# Recognition of the archaeal ribosomal protein uL24 by an antibody Fv

The target is the large ribosomal subunit protein uL24 from Archaea, whose residues are written below without a prefix: MVTSSQPRKQRKYRYNAPLHIKSKFMTANLSEDLKKKYSKRSARVIVGDVVKIMRGDHAGTEGKVREVDVKREHVTVEGVSVAKADGKEEARPIHPSNLMITKLNLEDEKRVASLERK

The starting binder is an antibody Fv, with heavy (H:) and light (L:) chains each numbered sequentially from its first residue: VH: QVQLVQSGAEVKKPGSSVKVSCKASGYTSTRDLINWVRQAPGQGLEWMGWINMRKGYTYYNPKFKGRVTITADKSTSTAYMELSSLRSEDTAVYYCARETILRGLKYWGQGTTVTVSS VL: DIVMTQSPDSLAVSLGERATINCRSSQSDDDFFSSWLLEWYQQKPGQPPKLLIYKASKRESGVPDRFSGSGSGTDFTLTISSLQAEDVAVYYCFHNDISTATFGGGTKVEIK

This is the structural model for those sequences.
């Protein structure tokens, strides 16, 4: 399969996109059980979701989403941090493509509406 | 409004099978789950399993694994529950119930009495 | 697997008095998550169950204000603030999880 021939244009498009387009990039796969229950393969990650990290140094770690940064396309996950040079812990930003949602925050009415959409 | 209409009462012999139908009508969403719940005379409610009407995925209460099969016909908006190898303790009222996201089992069928006697 | 334990098994309450029904889930998961999955149902003789409360505390439409749900974590309560004759029924809690949905054993409420 031939991918886009212009990676620089792809990065610029995503960076400059309106917020509703940027929020589309904040999606993560649902667990198999969630896919079966909700007939969806993925959902936009929101604060309070429980996620499993699928790749990288923290692969296998599960925790709650604490912050979502749509502009930088990163989230932070409870219990996932790195030590800084001064000894302080800093939350490690993680791209949603490296996450799988295992429990959905259902308190958010926008989340519910999204799950009901085709 | 949403209605769930179940098939009529059945009298069965031990060792046979029963198949109960549940037809959904009214306001409709293919995203909802159809749950099956039974209640033996004088006893509490017992969850049997659900089917995702859109994709046909199922989950079963392990107590019934191997004896219960839940299926769906999307073209008629009908779910089916088949219980095999019937025993006298399977005498119960069998309910279907529609689960909506965030709202629980709001819509219930009228119940189907299945009597297992020799 | 989650076990839902209701108490008491039966309850006799004078008309107009408060009825309190407890539901406890076995140790399993996050307190926050359990509240979203906790539901209460009413069943009158010869009728299907009726949803009263979802998300532990949200009253379904058409349910009288005297019914309220509370609790979090593993301990949940259904309260009928002023019992009416039509409230004579069996009440069930339900943990509505994807793969382990489970009813409590039920609590029969009667007029004293």
């Amino acid at each position: 399969m031939v991918t886009s021939s212009q990676p620089r244009k792809q990065r610029k498009y995503r960076y400059n996109a309106p917020l509703h387009i940027k929020s589309k990039f904040m999606t993560a796969n649902l667990s198999e059980d969630l896919k079966k229950k909700y007939s969806k393969r993925s959902a936009r990650v929101i604060v309070g979701d429980v996620v499993k990290i699928m790749r990288g140094d923290h692969a296998g770690t599960e925790g709650k989403v604490r912050e979502v940064d749509v502009k930088r396309e990163h989230v932070t996950v409870e219990g996932v941090s790195v030590a800084k040079a001064d000894g302080k812990e800093e939350a490690r930003p993680i791209h949603p493509s490296n996450l799988m949602i295992t429990k959905l925050n259902l308190e958010d009415e926008k989340r519910v509406a999204s799950l009901e959409r085709k | 409004q949403v209605q769930l209409v179940q098939s009529g009462a059945e009298v069965k012999k031990p060792g046979s099978s029963v198949k109960v139908s549940c037809k959904a009508s009214g306001y409709t969403s293919t995203r909802d789950l159809i749950n099956w719940v039974r209640q033996a005379p004088g006893q509490g409610l017992e969850w049997m399993g659900w089917i995702n009407m859109r994709k046909g995925y199922t989950y079963y209460n392990p107590k019934f694994k191997g004896r219960v099969t839940i299926t769906a016909d999307k073209s008629t908006s009908t779910a089916y529950m088949e219980l095999s190898s019937l025993r006298s303790e399977d005498t119960a009222v069998y309910y279907c119930a529609r689960e909506t996201i965030l709202r629980g089992l709001k819509y219930w069928g009228q119940g189907t009495t299945v009597t297992v006697s020799s | 697997d989650i076990v839902m334990t209701q108490s008491p098994d039966s309850l006799a309450v004078s008309l107009g008095e408060r009825a309190t029904i407890n539901c406890r889930s076995s140790q399993s998961d996050d307190d926050f998550f359990s509240s979203w999955l906790l539901e209460w149902y009413q069943q009158k003789p010869g009728q299907p169950p009726k949803l009263l409360i979802y998300k532990a505390s949200k009253r379904e439409s058409g349910v009288p204000d005297r019914f309220s749900g509370s609790g979090s974590g593993t301990d949940f309560t259904l309260t009928i603030s002023s019992l009416q004759a039509e409230d004579v029924a069996v009440y069930y809690c339900f943990h509505n999880d994807i793969s382990t949905a489970t009813f409590g054993g039920g609590t029969k409420v009667e007029i004293k």

Nothing here was measured in a laboratory: a prediction model supplied the structures, and its own rating of each interface was used to call every effect.

## CDR-H3, CDR-H2 and the light-chain framework

The first mutant carried a single edit in CDR-H3, H:I101→L. In the starting design, the isoleucine lay against the target's Y38 and L115. As a result of this edit, affinity toward the target was predicted to be neither gained nor lost, and the starting design remained the incumbent. The leucine kept Y38 but let go of L115, while H:R31 came to rest against K118. The two side chains are similar in size and both are greasy, which probably explains the small effect.

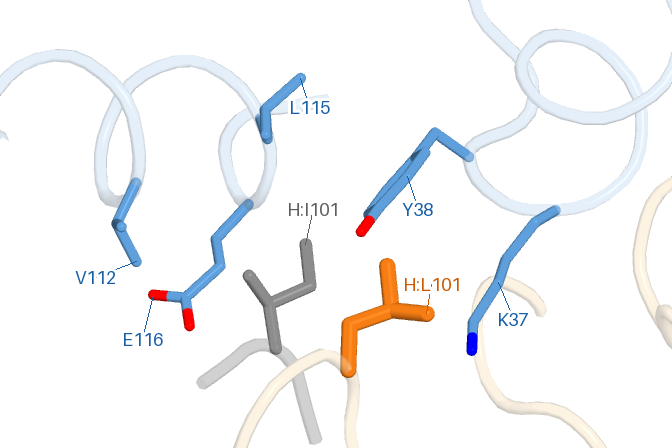
Close-up of H:I101→L with the target's K37, Y38, V112, L115 and E116; the old side chain is gray, the new one orange and the target's residues blue. Dashes in these pictures mark polar contacts in a single prediction; the text follows the consensus of the predictions, so the two can differ.

The second mutant combined two CDR-H2 edits, H:R54→E and H:Y57→D, with L:W36→Q in the light-chain framework. H:R54 had touched S39, H:Y57 had lain on K36, and L:W36 had covered N105, L106 and E107. Entry: the three edits together, binder against the target, a predicted improvement on the incumbent. All three were carried forward. H:E54 formed a salt bridge with K118, and H:D57 stayed against K36. L:Q36 hydrogen-bonded to the backbone of L104 and L106 while still touching L106. Nearby, H:T30 hydrogen-bonded to K118, H:R31 also reached K118, and H:I101 met E116. Acidic side chains plausibly suit this lysine-rich surface, but the trial cannot divide the gain among its edits.

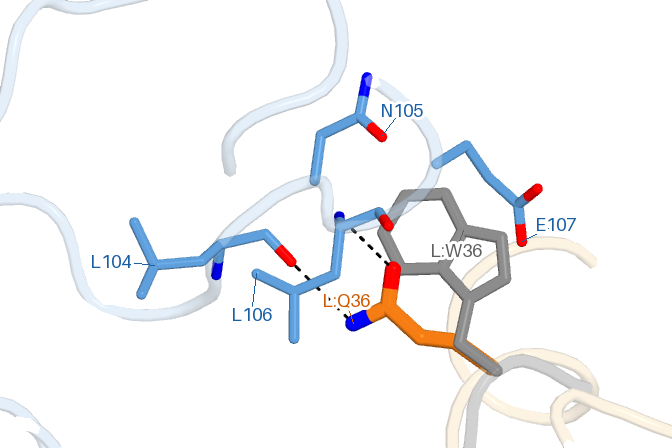
Close-up of L:W36→Q with the target's L104, N105, L106 and E107.

## The K37 face and the L106 loop

The next mutant changed one CDR-L3 residue, L:I98→R. The isoleucine had nestled against D33, L34 and K37. If this edit is made, the binder is predicted to bind the target far worse, so the incumbent stood. The model no longer placed the binder with any confidence, leaving no new contacts to interpret. A likely reason is that arginine puts a positive charge beside K37 where a greasy side chain had been, and nearby D33 did not make up for it.

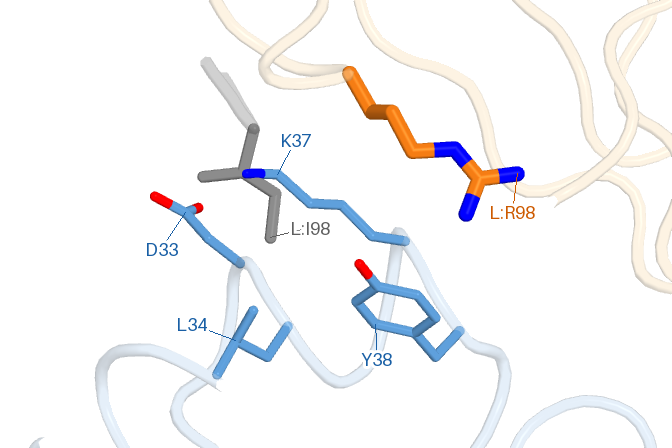
Close-up of L:I98→R with the target's D33, L34, K37 and Y38.

Three tyrosines entered together in the following mutant: H:L33→Y in CDR-H1, H:L102→Y in CDR-H3 and L:K58→Y in the light-chain framework. H:L33 had covered K37, H:L102 had sat on L106 and V112, and L:K58 had formed a salt bridge with E107. The set was evaluated for its effect on binding to the target, and the predicted call was strongly unfavorable. The incumbent was kept. Again the binder had no dependable placement. Tyrosine is bulkier than leucine and cannot replace lysine's charge, so either kind of loss may have contributed; the trial does not separate them.

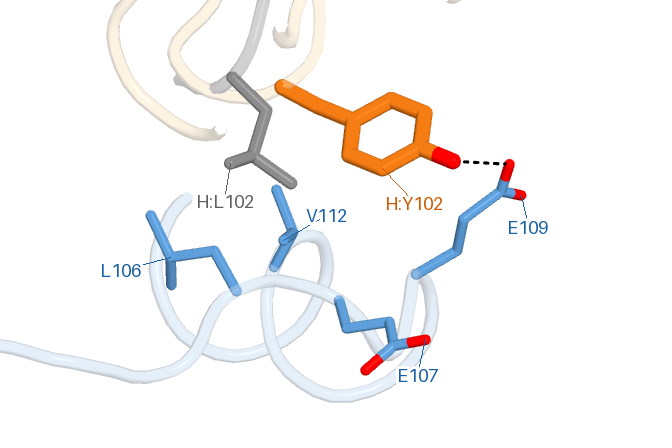
Close-up of H:L102→Y with the target's L106, E107, E109 and V112.

Another triple mutant joined H:L33→R in CDR-H1, H:N52→Y in CDR-H2 and L:F32→L in CDR-L1. H:L33 lay on K37. H:N52 hydrogen-bonded to S39 and to the backbone of K36 and K37, and L:F32 touched N105 and E107. As a result of these edits, affinity toward the target was predicted to be lost by a wide margin, and the incumbent was unchanged. No trustworthy arrangement emerged from which to read contacts. Arginine facing K37 would set like charges together, a plausible contributor, though the three edits were never tested apart.

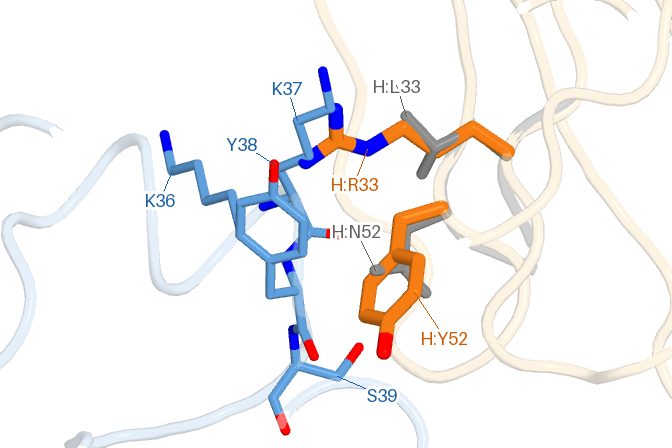
Close-up of H:N52→Y and H:L33→R, laid onto the incumbent's pose, with the target's K36, K37, Y38 and S39.

## CDR-H1 over K37 and Y38

Position 33 was then edited alone, as H:L33→N, replacing the leucine that covered K37. Entry: H:L33→N, binder against the target, no predicted change from the incumbent, which was retained. The asparagine hydrogen-bonded to the backbone of K37, while H:N52 lost its hydrogen bond to the backbone of K36. One polar contact was apparently exchanged for another, which fits the flat result.

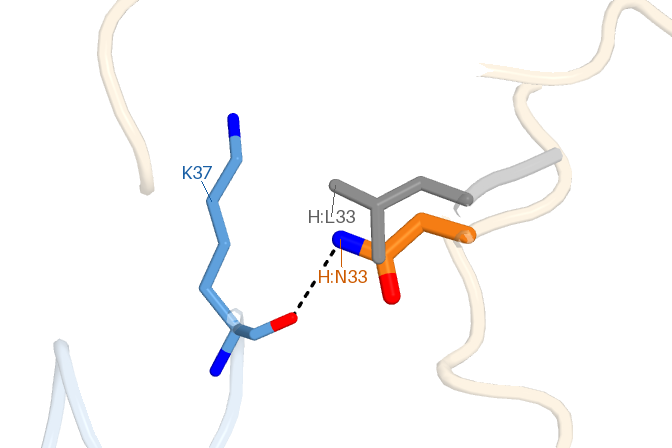
Close-up of H:L33→N with the target's K37.

The next mutant held H:R31→Y in CDR-H1, H:I101→V in CDR-H3 and L:F33→L in CDR-L1. H:R31 had touched E116 and K118 and hydrogen-bonded to the backbone of R117, but it also sat near the like-charged K40. H:I101 had met Y38, L115 and E116, and L:F33 had covered V50, K103 and L104. If these edits are made, the binder is predicted to bind the target equally well; the incumbent stayed. H:Y31 moved onto K37 and Y38. H:V101 kept its predecessor's contacts and added V112, whereas L:L33 gave up L104. H:T30 exchanged its bond to K118 for one to the backbone of E116, and H:Y59 left K36. Each replacement can still offer a nonpolar surface, which may be why the set was tolerated.

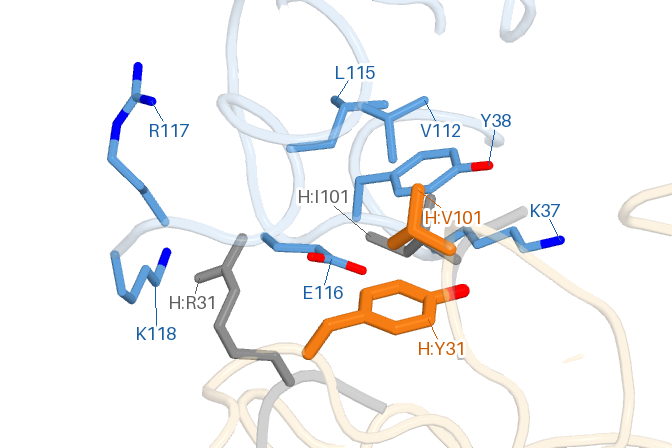
Close-up of H:R31→Y and H:I101→V with the target's K37, Y38, V112, L115, E116, R117 and K118.

## CDR-L1 and the centre of CDR-H2

The next mutant made one CDR-L1 edit, L:S35→R, at a serine with no steady contact with the target. It was evaluated for its effect on binding to the target, and the predicted call was favorable. The edit was carried forward. The arginine did not touch the target steadily either, although nearby L:D29 now showed a salt bridge with K103. The contacts do not explain how the arginine itself would help.

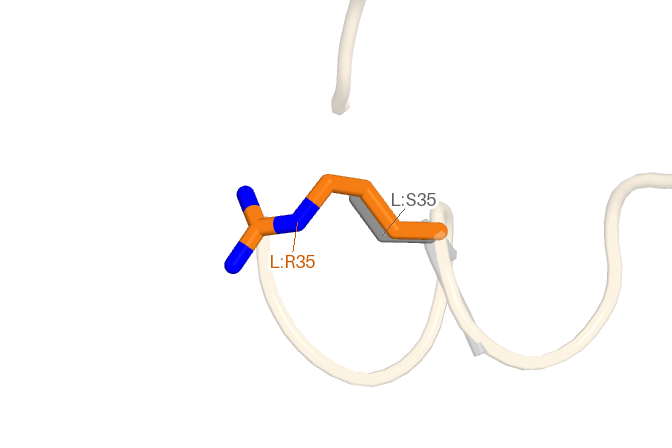
Close-up of L:S35→R, with no target residue close enough to be drawn.

Two CDR-H2 edits, H:W50→D and H:N52→R, were next combined with L:F32→V in CDR-L1. H:W50 had spread over K36 and K37. H:N52 had hydrogen-bonded to S39 and to the backbone of K36 and K37, and L:F32 had touched N105 and E107. As a result of these edits, affinity toward the target was predicted to be lost heavily, and the incumbent remained. H:D50 made no steady contact, H:R52 kept its bonds to S39 and the backbone of K36 but not K37, and L:V32 retained only E107. H:E54 gained a hydrogen bond to S39, but L:K58 lost its salt bridge with E107. The small aspartate could not replace tryptophan's broad surface, a probable part of the loss, but the edits cannot be ranked.

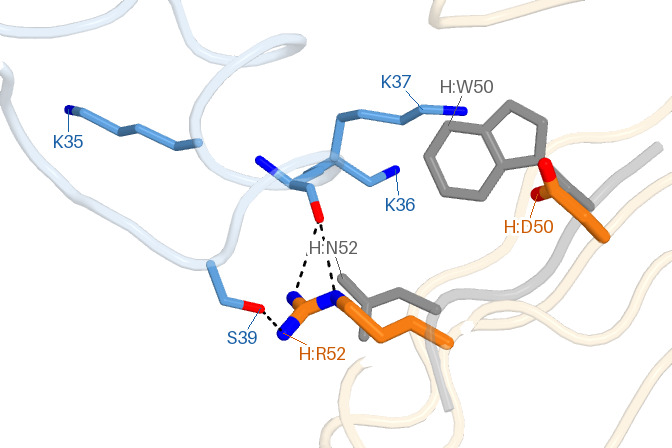
Close-up of H:N52→R and H:W50→D with the target's K35, K36, K37 and S39.

The following mutant paired H:S29→R in CDR-H1 and H:Y59→I in CDR-H2 with L:F33→V in CDR-L1. H:S29 had no steady contact. H:Y59 hydrogen-bonded to D33 and lay against D33 and K36, while L:F33 covered V50, K103 and L104. Entry: these three edits, binder against the target, a predicted regression from the incumbent, which was kept. H:R29 still touched nothing steadily. H:I59 stayed against D33 and K36 without the hydrogen bond, and L:V33 held only K103. L:S99 gained a bond to D33, but L:K58 lost its salt bridge with E107. Isoleucine's inability to hydrogen-bond to D33 may have mattered, though the valine could equally have contributed.

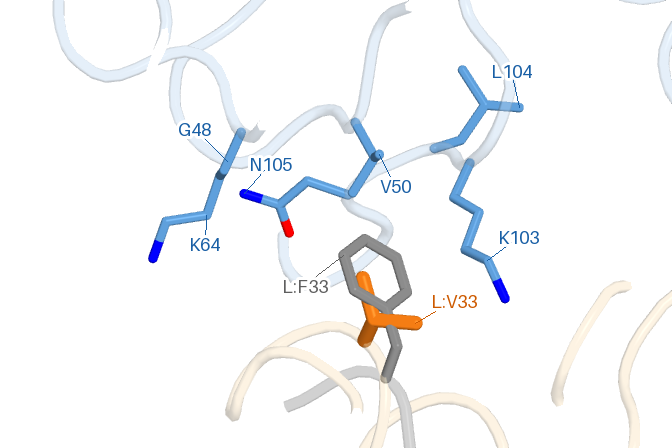
Close-up of L:F33→V with the target's G48, V50, K64, K103, L104 and N105.

## CDR-H1 beside E116 to K118

CDR-H1 was then edited alone, as H:R31→S. The arginine had hydrogen-bonded to the backbone of Y38, S39 and R117 and touched E116, R117 and K118, with like-charged K40 close by. If this edit is made, the binder is predicted to bind the target equally well, so the incumbent was retained. The serine only grazed K37, Y38 and E116, and L:K58 lost its salt bridge with E107. Relief from the positive charge near K40 may have offset the lost contacts.

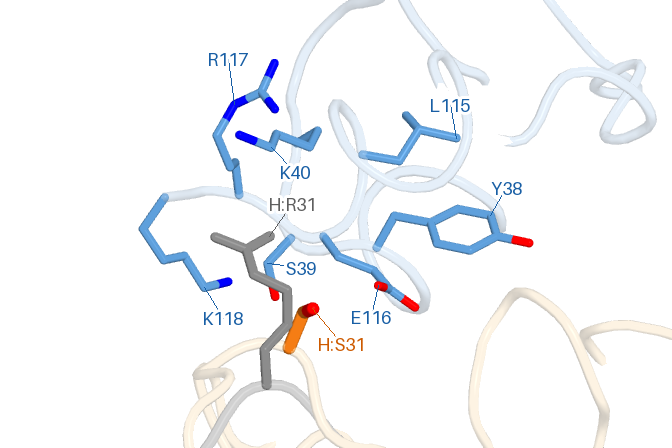
Close-up of H:R31→S with the target's Y38, S39, K40, L115, E116, R117 and K118.

The same edit returned in a mutant with H:D32→Y, also in CDR-H1, and H:R103→K in CDR-H3. H:R31 had the contacts just described; H:D32 and H:R103 had none that were steady. The combination was evaluated for its effect on binding to the target, and the predicted call was favorable. All three edits were carried forward. H:S31 now hydrogen-bonded to the backbone of E116 through both its side chain and its own backbone, and H:E54 touched K118. Neither H:Y32 nor H:K103 made steady contact. Since H:R31→S alone was neutral, the gain presumably needed at least one of its partners, but the contacts do not show which.

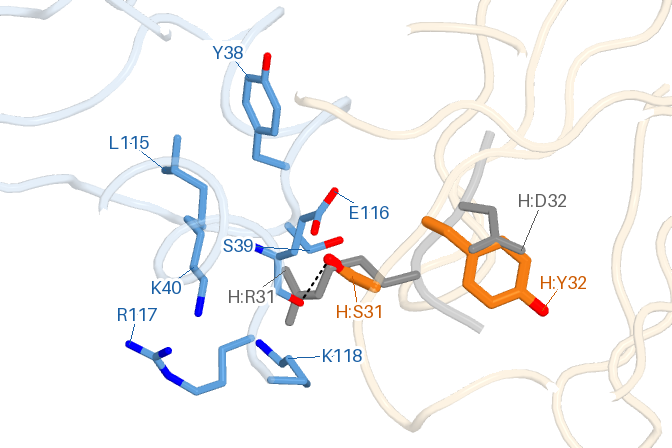
Close-up of H:R31→S and H:D32→Y with the target's Y38, S39, K40, L115, E116, R117 and K118.

## CDR-H2 at S39 and CDR-L1 at K103

In CDR-H2, H:K55→N replaced a lysine resting on S39. As a result of this edit, affinity toward the target was predicted to be neither gained nor lost, and the incumbent stayed. The asparagine hydrogen-bonded to S39 and to the backbone of K36. These contacts alone might have suggested a gain, so they do not explain the flat result.

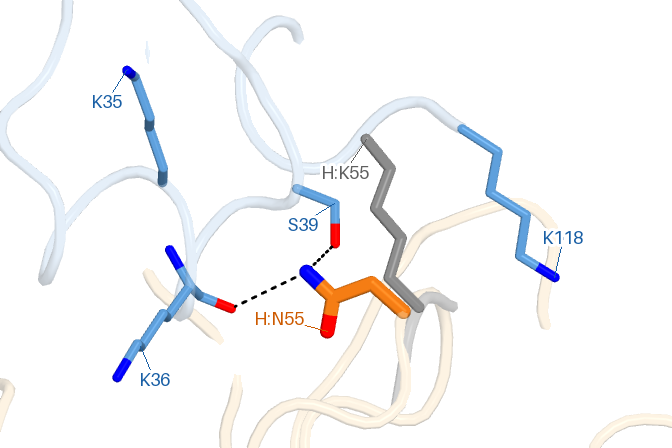
Close-up of H:K55→N with the target's K35, K36, S39 and K118.

In CDR-L1, L:D29→E altered the aspartate that formed a salt bridge with K103. Entry: L:D29→E, binder against the target, no predicted change from the incumbent, which was kept. The longer glutamate made no steady contact. Its negative charge was preserved, however, which may have softened the loss.

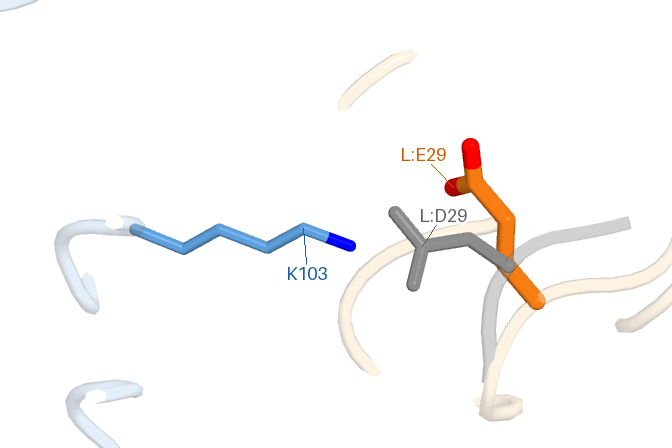
Close-up of L:D29→E with the target's K103.

## The assembled interface

The overall best was the mutant that joined H:R31→S, H:D32→Y and H:R103→K to the earlier H:R54→E, H:Y57→D, L:W36→Q and L:S35→R. It was predicted to bind far better than the starting design.

Final sequences: VH: QVQLVQSGAEVKKPGSSVKVSCKASGYTSTSYLINWVRQAPGQGLEWMGWINMEKGDTYYNPKFKGRVTITADKSTSTAYMELSSLRSEDTAVYYCARETILKGLKYWGQGTTVTVSS VL: DIVMTQSPDSLAVSLGERATINCRSSQSDDDFFSRQLLEWYQQKPGQPPKLLIYKASKRESGVPDRFSGSGSGTDFTLTISSLQAEDVAVYYCFHNDISTATFGGGTKVEIK

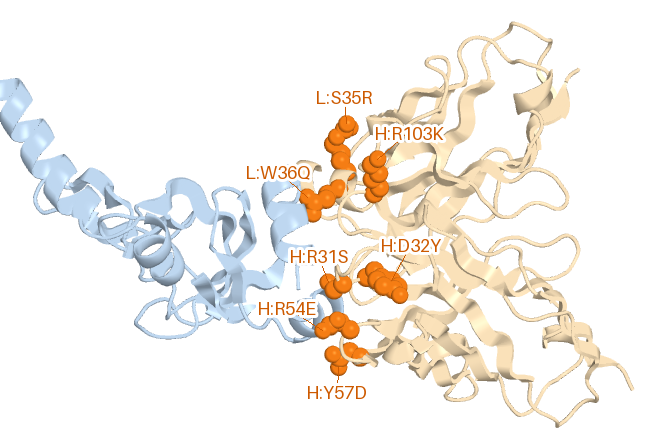
The whole final complex, with the target pale blue, the binder pale orange and the side chains that differ from the start as orange spheres.

## What this target wants from a binder

The predictions favor a binder that meets the target's K36, K37 and S39 with broad and hydrogen-bonding side chains. H:W50 and H:N52 fill those roles, and both mutants that changed H:N52 fell far behind, though always with other edits. At H:33, leucine or asparagine is accepted; tyrosine and arginine appeared only in failing combinations. L:98 gives the clearest warning: keep it greasy and avoid arginine.

Around Y38, L115 and E116, H:101 accepts isoleucine or leucine, and valine was tolerated in company. H:31 needs no arginine. Acids at H:54 and H:57 suit the lysines at K118 and K36, although their benefit was seen only together with L:Q36, which bonds to the backbone of the L104 to L106 loop.

On the light chain, aromatic residues at L:32 and L:33 are the cautious choice: smaller replacements at L:32 appeared only in heavy losses, while leucine at L:33 was tolerated in one combination and valine accompanied a decline in another. An acid at L:29 faces K103, with either length accepted. H:Y59, bonded to D33, is also best kept, with the same doubt about shared blame. Finally, L:S35→R shows that a predicted gain can come without direct contact, so touching the target is a useful guide but not a complete one.